Client: How can a nanobody grip a flavodoxin from Lactobacillales at a site where aromatic rings lie among acidic and basic side chains?

The target: MIKKVFGALSVIVVLSGCQMNNQNEESTIESSATTSESDNFGRGAISDGKDTNANEVPTKKLSNSAKSIVIYFSRSGHTEELAKEISETTNSDILELQVKDPYPSNYEETVDRATYERENELYPELSTDIPDLTQYQTVILGHPIWAMTLANPMVTFIQKYEEELEGKVITSFSTNAGYGSGNTFERLSELLPQSKIEEVYTVEDRNAEKDKDNLKKWLSDL

The starting nanobody: QVQLVESGGGLVQPGGSLRLSCAASGFSLRYYIANWYRQVPGQGLEWVTSIFLEGGTQYADSVKGRFTVSRDNPKSTVSLQMNSLKPEDTGVYYCMAQAEDDSDRRHWGQGTQVTVSS

Consultant: It has to cover the rings while leaving charged groups a partner or access to water. All structures and binding effects here are computed, not measured. Numbering runs sequentially along each chain, and each trial modifies the best design so far, called the template.

Client: What does R105E in CDR3 do?

Consultant: It is predicted to destabilize the complex strongly. Binder Arg105 forms salt bridges with target Asp48 and Asp51, despite lying near target Arg75. Those acids may repel glutamate, but the variant has no reliable pose to check.

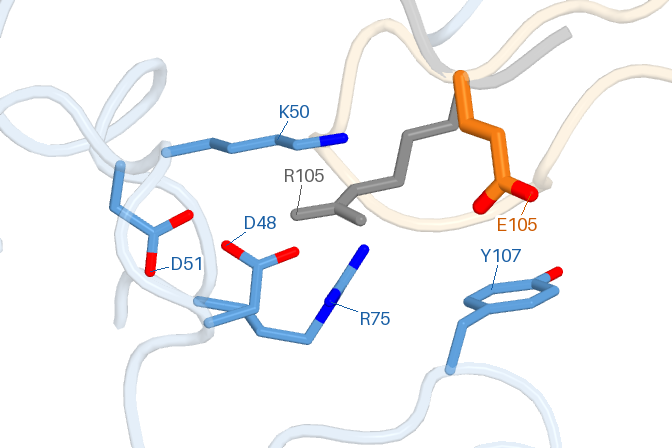
R105E on the template's pose near target Asp48, Asp51 and Arg75, with the old side chain gray, the new orange and target residues blue. Here and below, any dashes link polar atoms that lie close in one sampled model; a bond that most other predictions lack is treated as absent in the text.

Client: And Y31Q in CDR1?

Consultant: Strong destabilization is predicted. Binder Tyr31 lies against target Glu108, Val111 and Asp112, hydrogen-bonding to the last. Glutamine probably cannot cover this helical patch as a ring does, though the variant's placement is uncertain.

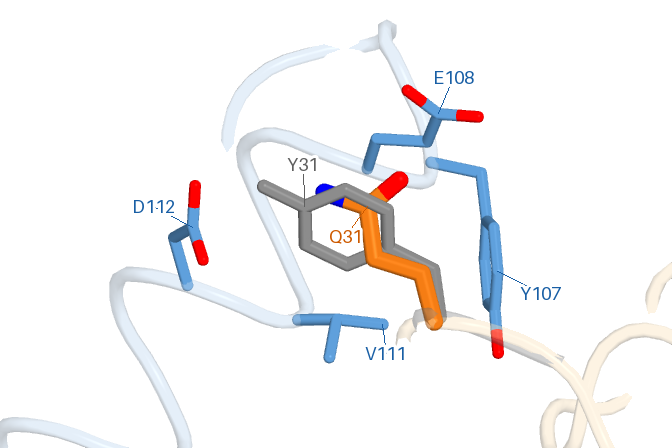
Y31Q on the template's pose, beside target Glu108, Val111 and Asp112.

Client: What about its neighbor, R30Q?

Consultant: This is predicted to stabilize the complex, and becomes the template. The salt bridge to target Asp112 disappears, and Gln30 finds no lasting partner. The binder shifts, bringing its Glu100 against target Ala147 and its Asp102 backbone to target Ser76, while other contacts are lost. Any benefit seems indirect.

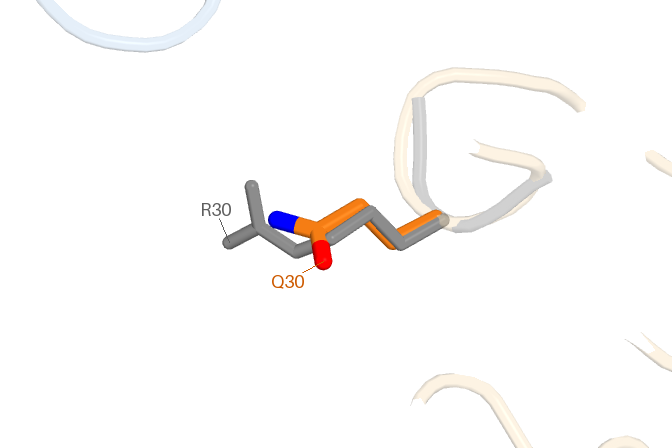
R30Q, with the old binder overlaid on the new pose.

Client: How does E100D in CDR3 fare?

Consultant: It is predicted to destabilize the complex. Aspartate keeps the hydrogen bonds to target Tyr107 and Ala147 but no longer rests against Ala147. Being one carbon shorter, it may pull the loop out of position; binder Arg106 also loses a salt bridge to target Asp205.

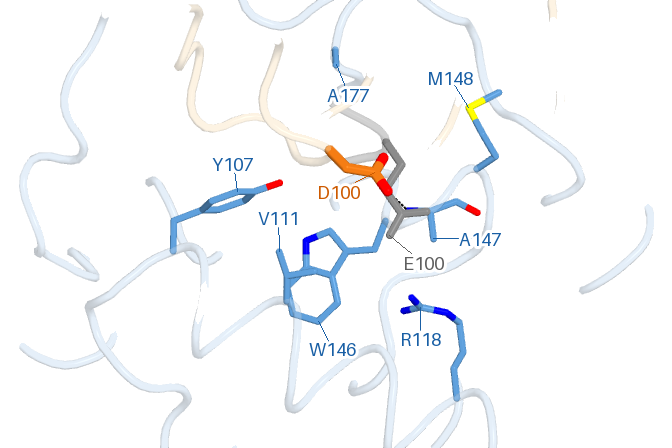
E100D among target Tyr107, Trp146 and Ala147.

Client: Suppose I33K, F52V, S103G and R105Q come together?

Consultant: The set is predicted to destabilize the complex greatly. Binder Lys33 and Val52 still touch target Tyr179, but binder Asn35 and Gln98 lose their hydrogen bonds to it, and the small valine misses target Met148. Disruption there is a plausible cause, though no replacement is isolated.

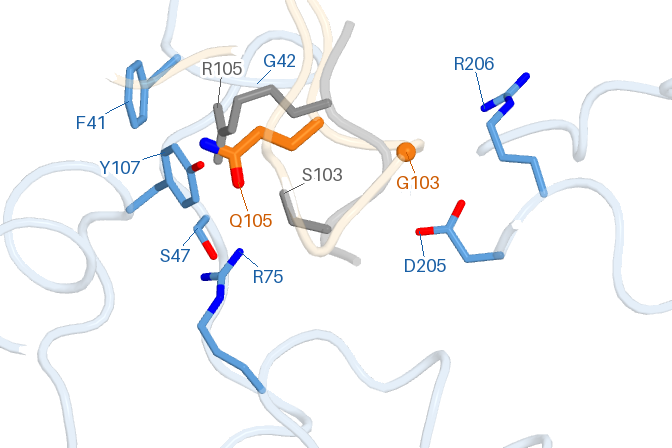
R105Q and S103G with target Phe41, Tyr107 and Asp205.

Client: And Y31R, Y32F, S103I and R105Y?

Consultant: A much less stable complex is predicted, with no dependable pose. In the template, binder Tyr31 covers the helical patch, while binder Tyr32 and Arg105 touch target Tyr107. Losing the Tyr31 ring may hurt again, but the effects cannot be separated.

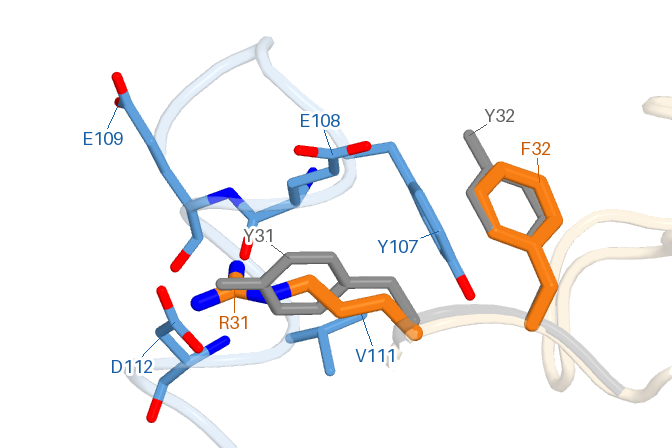
Y31R and Y32F on the template's pose, near target Tyr107, Glu108 and Asp112.

Client: What does the CDR3 charge reversal D104R do?

Consultant: It is predicted to destabilize the complex sharply. The side chain trades a salt bridge with target Arg206 for one with target Asp205. That looks reasonable locally, but binder Asp102 loses contacts with target Ser76, Pro144 and Asn176, suggesting a costly rearrangement in this template.

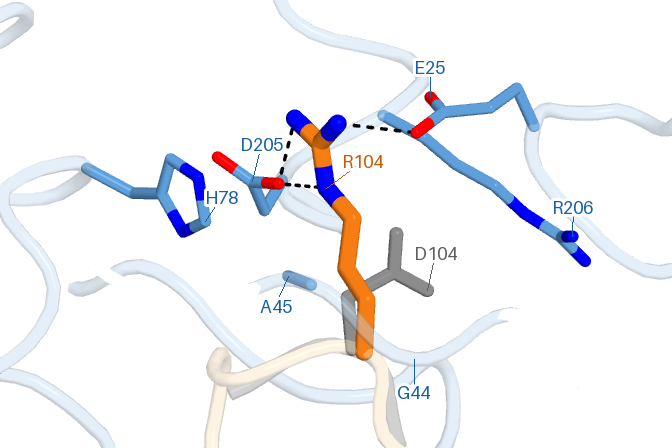
D104R near target Ala45, His78, Asp205 and Arg206.

Client: What about S28N, F52I, A99S and D101T?

Consultant: Together they are predicted to destabilize the complex markedly. Neutral binder Thr101 loses aspartate's salt bridge to target Arg75, and binder Ile52 reaches target Met148 but no longer Tyr179. Either loss could contribute.

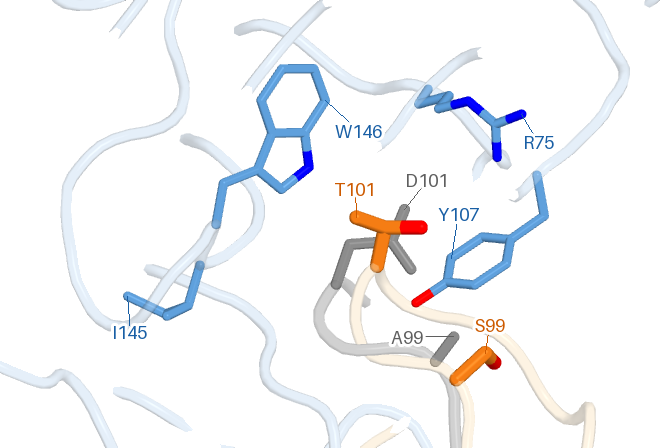
D101T and A99S beside target Arg75, Tyr107 and Trp146.

Client: And N35V, Q58I, E100N and D102H?

Consultant: The prediction is severe destabilization, without a trustworthy pose. Valine cannot reproduce binder Asn35's hydrogen bond to target Tyr179, and histidine may not fit where binder Asp102 bonds to target Ser76, Thr79 and Thr175. Both explanations remain tentative.

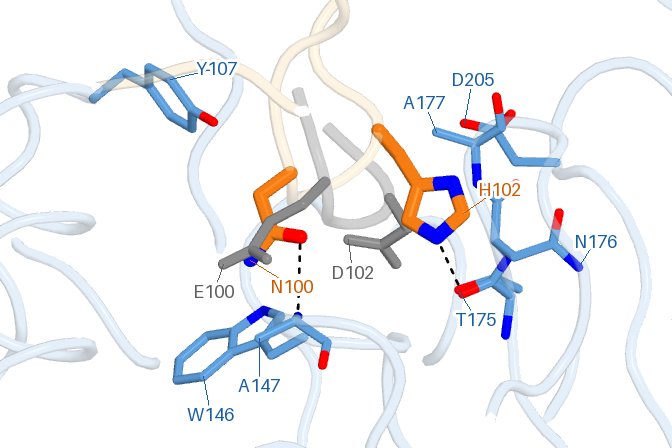
D102H and E100N with target Trp146, Ala147 and Thr175.

Client: What happens with I33V, F52M, D104R and R105L?

Consultant: They are predicted to stabilize the complex, and all four enter the template. Binder Val33 and Met52 keep nonpolar contact with target Tyr179, whose backbone gains a hydrogen bond from binder Gln58. Binder Leu105 rests on target Tyr107, and binder Arg104 now lies against target Ile46 and His78. Since D104R alone is unfavorable, its companions apparently accommodate or outweigh it.

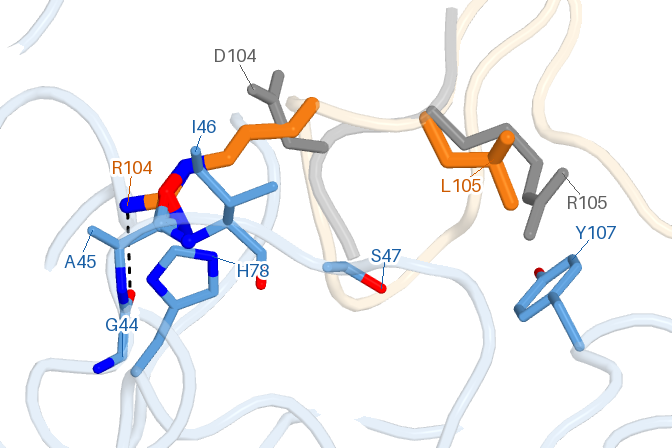
D104R and R105L near target Ile46, His78 and Tyr107, with the old binder overlaid on the new pose.

Client: How about F27W in CDR1?

Consultant: Predicted stability is essentially unchanged, so the template stays. Phenylalanine only grazes target Glu108, whereas the larger tryptophan meets target Phe41 and Gly42. The added contact brings no evident advantage.

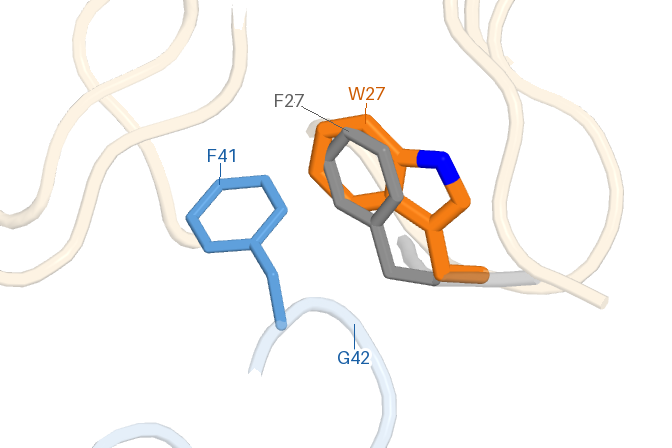
F27W beside target Phe41 and Gly42, with the old binder overlaid on the new pose.

Client: And D101P in CDR3?

Consultant: That replacement is predicted to destabilize the complex strongly. Proline still touches target Trp146 but forfeits aspartate's hydrogen bond to it and the salt bridge to target Arg75. Nonpolar contact seems a poor substitute, and proline may also constrain the loop.

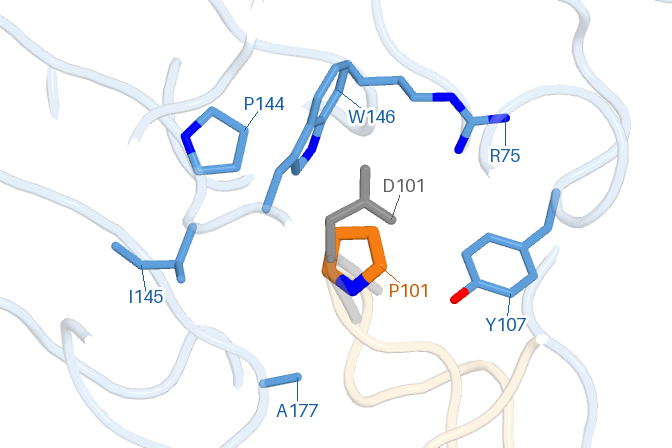
D101P among target Arg75, Tyr107 and Trp146.

Client: What of F27P, E54L, D101E and D102F?

Consultant: Heavy destabilization is predicted, and the binder cannot be placed reliably. Its Glu101 keeps the charge but changes the reach toward target Arg75, while its Phe102 cannot supply aspartate's hydrogen bonds to target Ser47 and His78. Which replacement matters most is unresolved.

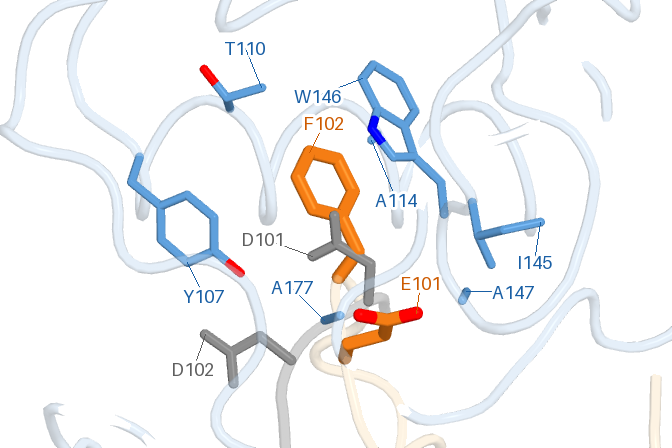
D102F and D101E with target Tyr107, Ile145 and Trp146.

Client: And S28T, Q30R, R104G and R106G?

Consultant: This combination is predicted to destabilize the complex greatly. Binder Arg30 regains its salt bridge to target Asp112, but the pose is different, and both glycines merely brush the target. Removing two large side chains may leave CDR3 too flexible.

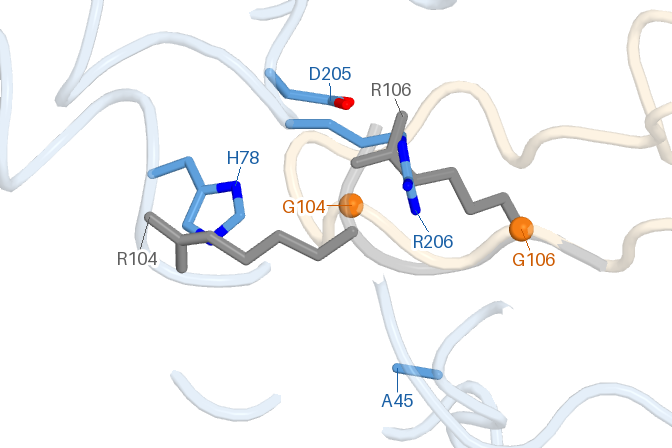
R104G and R106G near target His78, Asp205 and Arg206, with the old binder overlaid on the new pose.

Client: What does a trial of R104G alone show?

Consultant: It is predicted to destabilize the complex, though less than that combination. Arginine's contact with target Ile46 and His78 gives way to a backbone hydrogen bond to target Asp205 in a different pose. The long side chain probably helps seat this template.

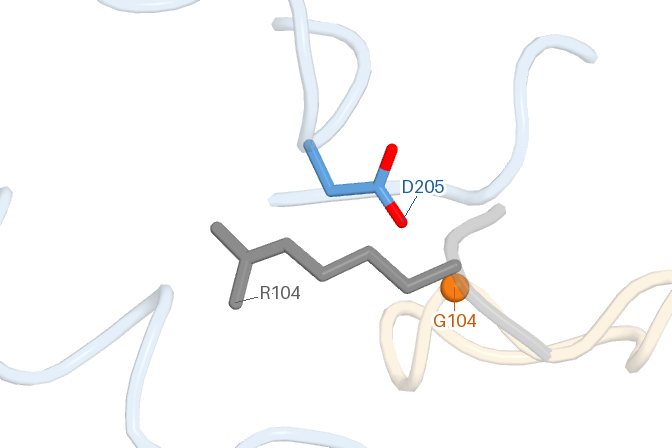
R104G beside target Asp205, with the old binder overlaid on the new pose.

Client: And L105F in CDR3?

Consultant: The complex is predicted to be about as stable as before, so leucine stays. Both side chains lean on target Tyr107, and an aromatic ring appears to add little.

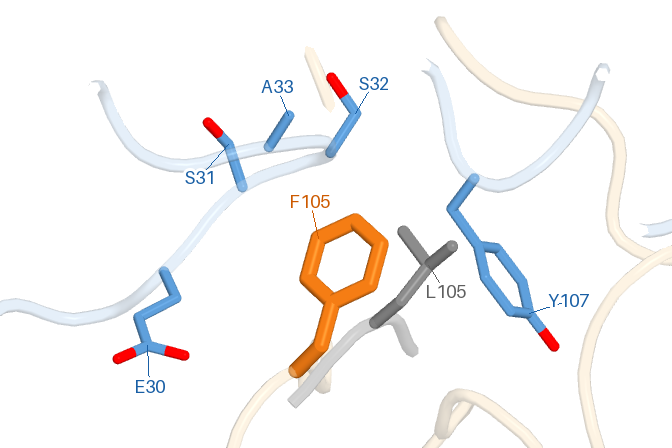
L105F with target Tyr107 and the stretch from Glu30 to Ala33.

Client: Which design comes out best overall?

Consultant: The one carrying R30Q, I33V, F52M, D104R and R105L, which together are predicted to stabilize the complex greatly relative to the start, with a confidently modelled interface.

Its sequence: QVQLVESGGGLVQPGGSLRLSCAASGFSLQYYVANWYRQVPGQGLEWVTSIMLEGGTQYADSVKGRFTVSRDNPKSTVSLQMNSLKPEDTGVYYCMAQAEDDSRLRHWGQGTQVTVSS

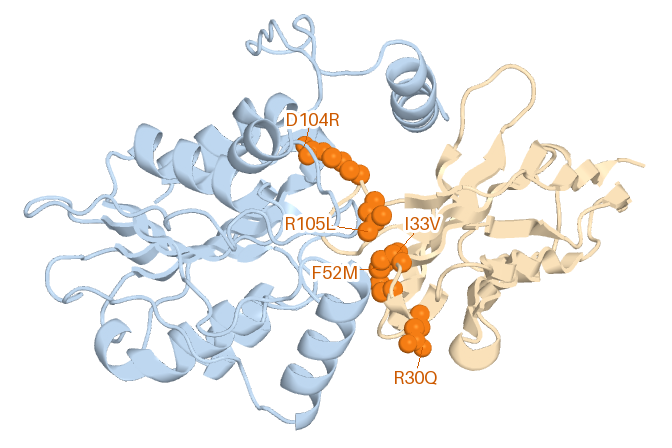
The final complex, with the target pale blue, the binder pale orange and side chains that differ from the start as orange spheres.

Client: So what does this target want from a binder?

Consultant: The predictions favor nonpolar cover edged with hydrogen bonds. Binder Tyr31 and Tyr32 cover the helical patch around target Tyr107 and Glu108. Target Tyr179 takes hydrophobic side chains at binder positions 33 and 52, with polar partners at 35, 58 and 98.

In the binder's CDR3, they favor glutamate's reach at 100, aspartate at 101 facing target Arg75 and Trp146, and probably a small hydrogen-bond acceptor at 102. Leucine or phenylalanine serves at 105, while arginine at 104 is favored only alongside its companion replacements. They argue against removing the ring at 31, shortening 100, or placing proline at 101 or an acid at 105. A salt bridge is no guarantee either: at binder position 30, an unpaired glutamine is preferred to a paired arginine.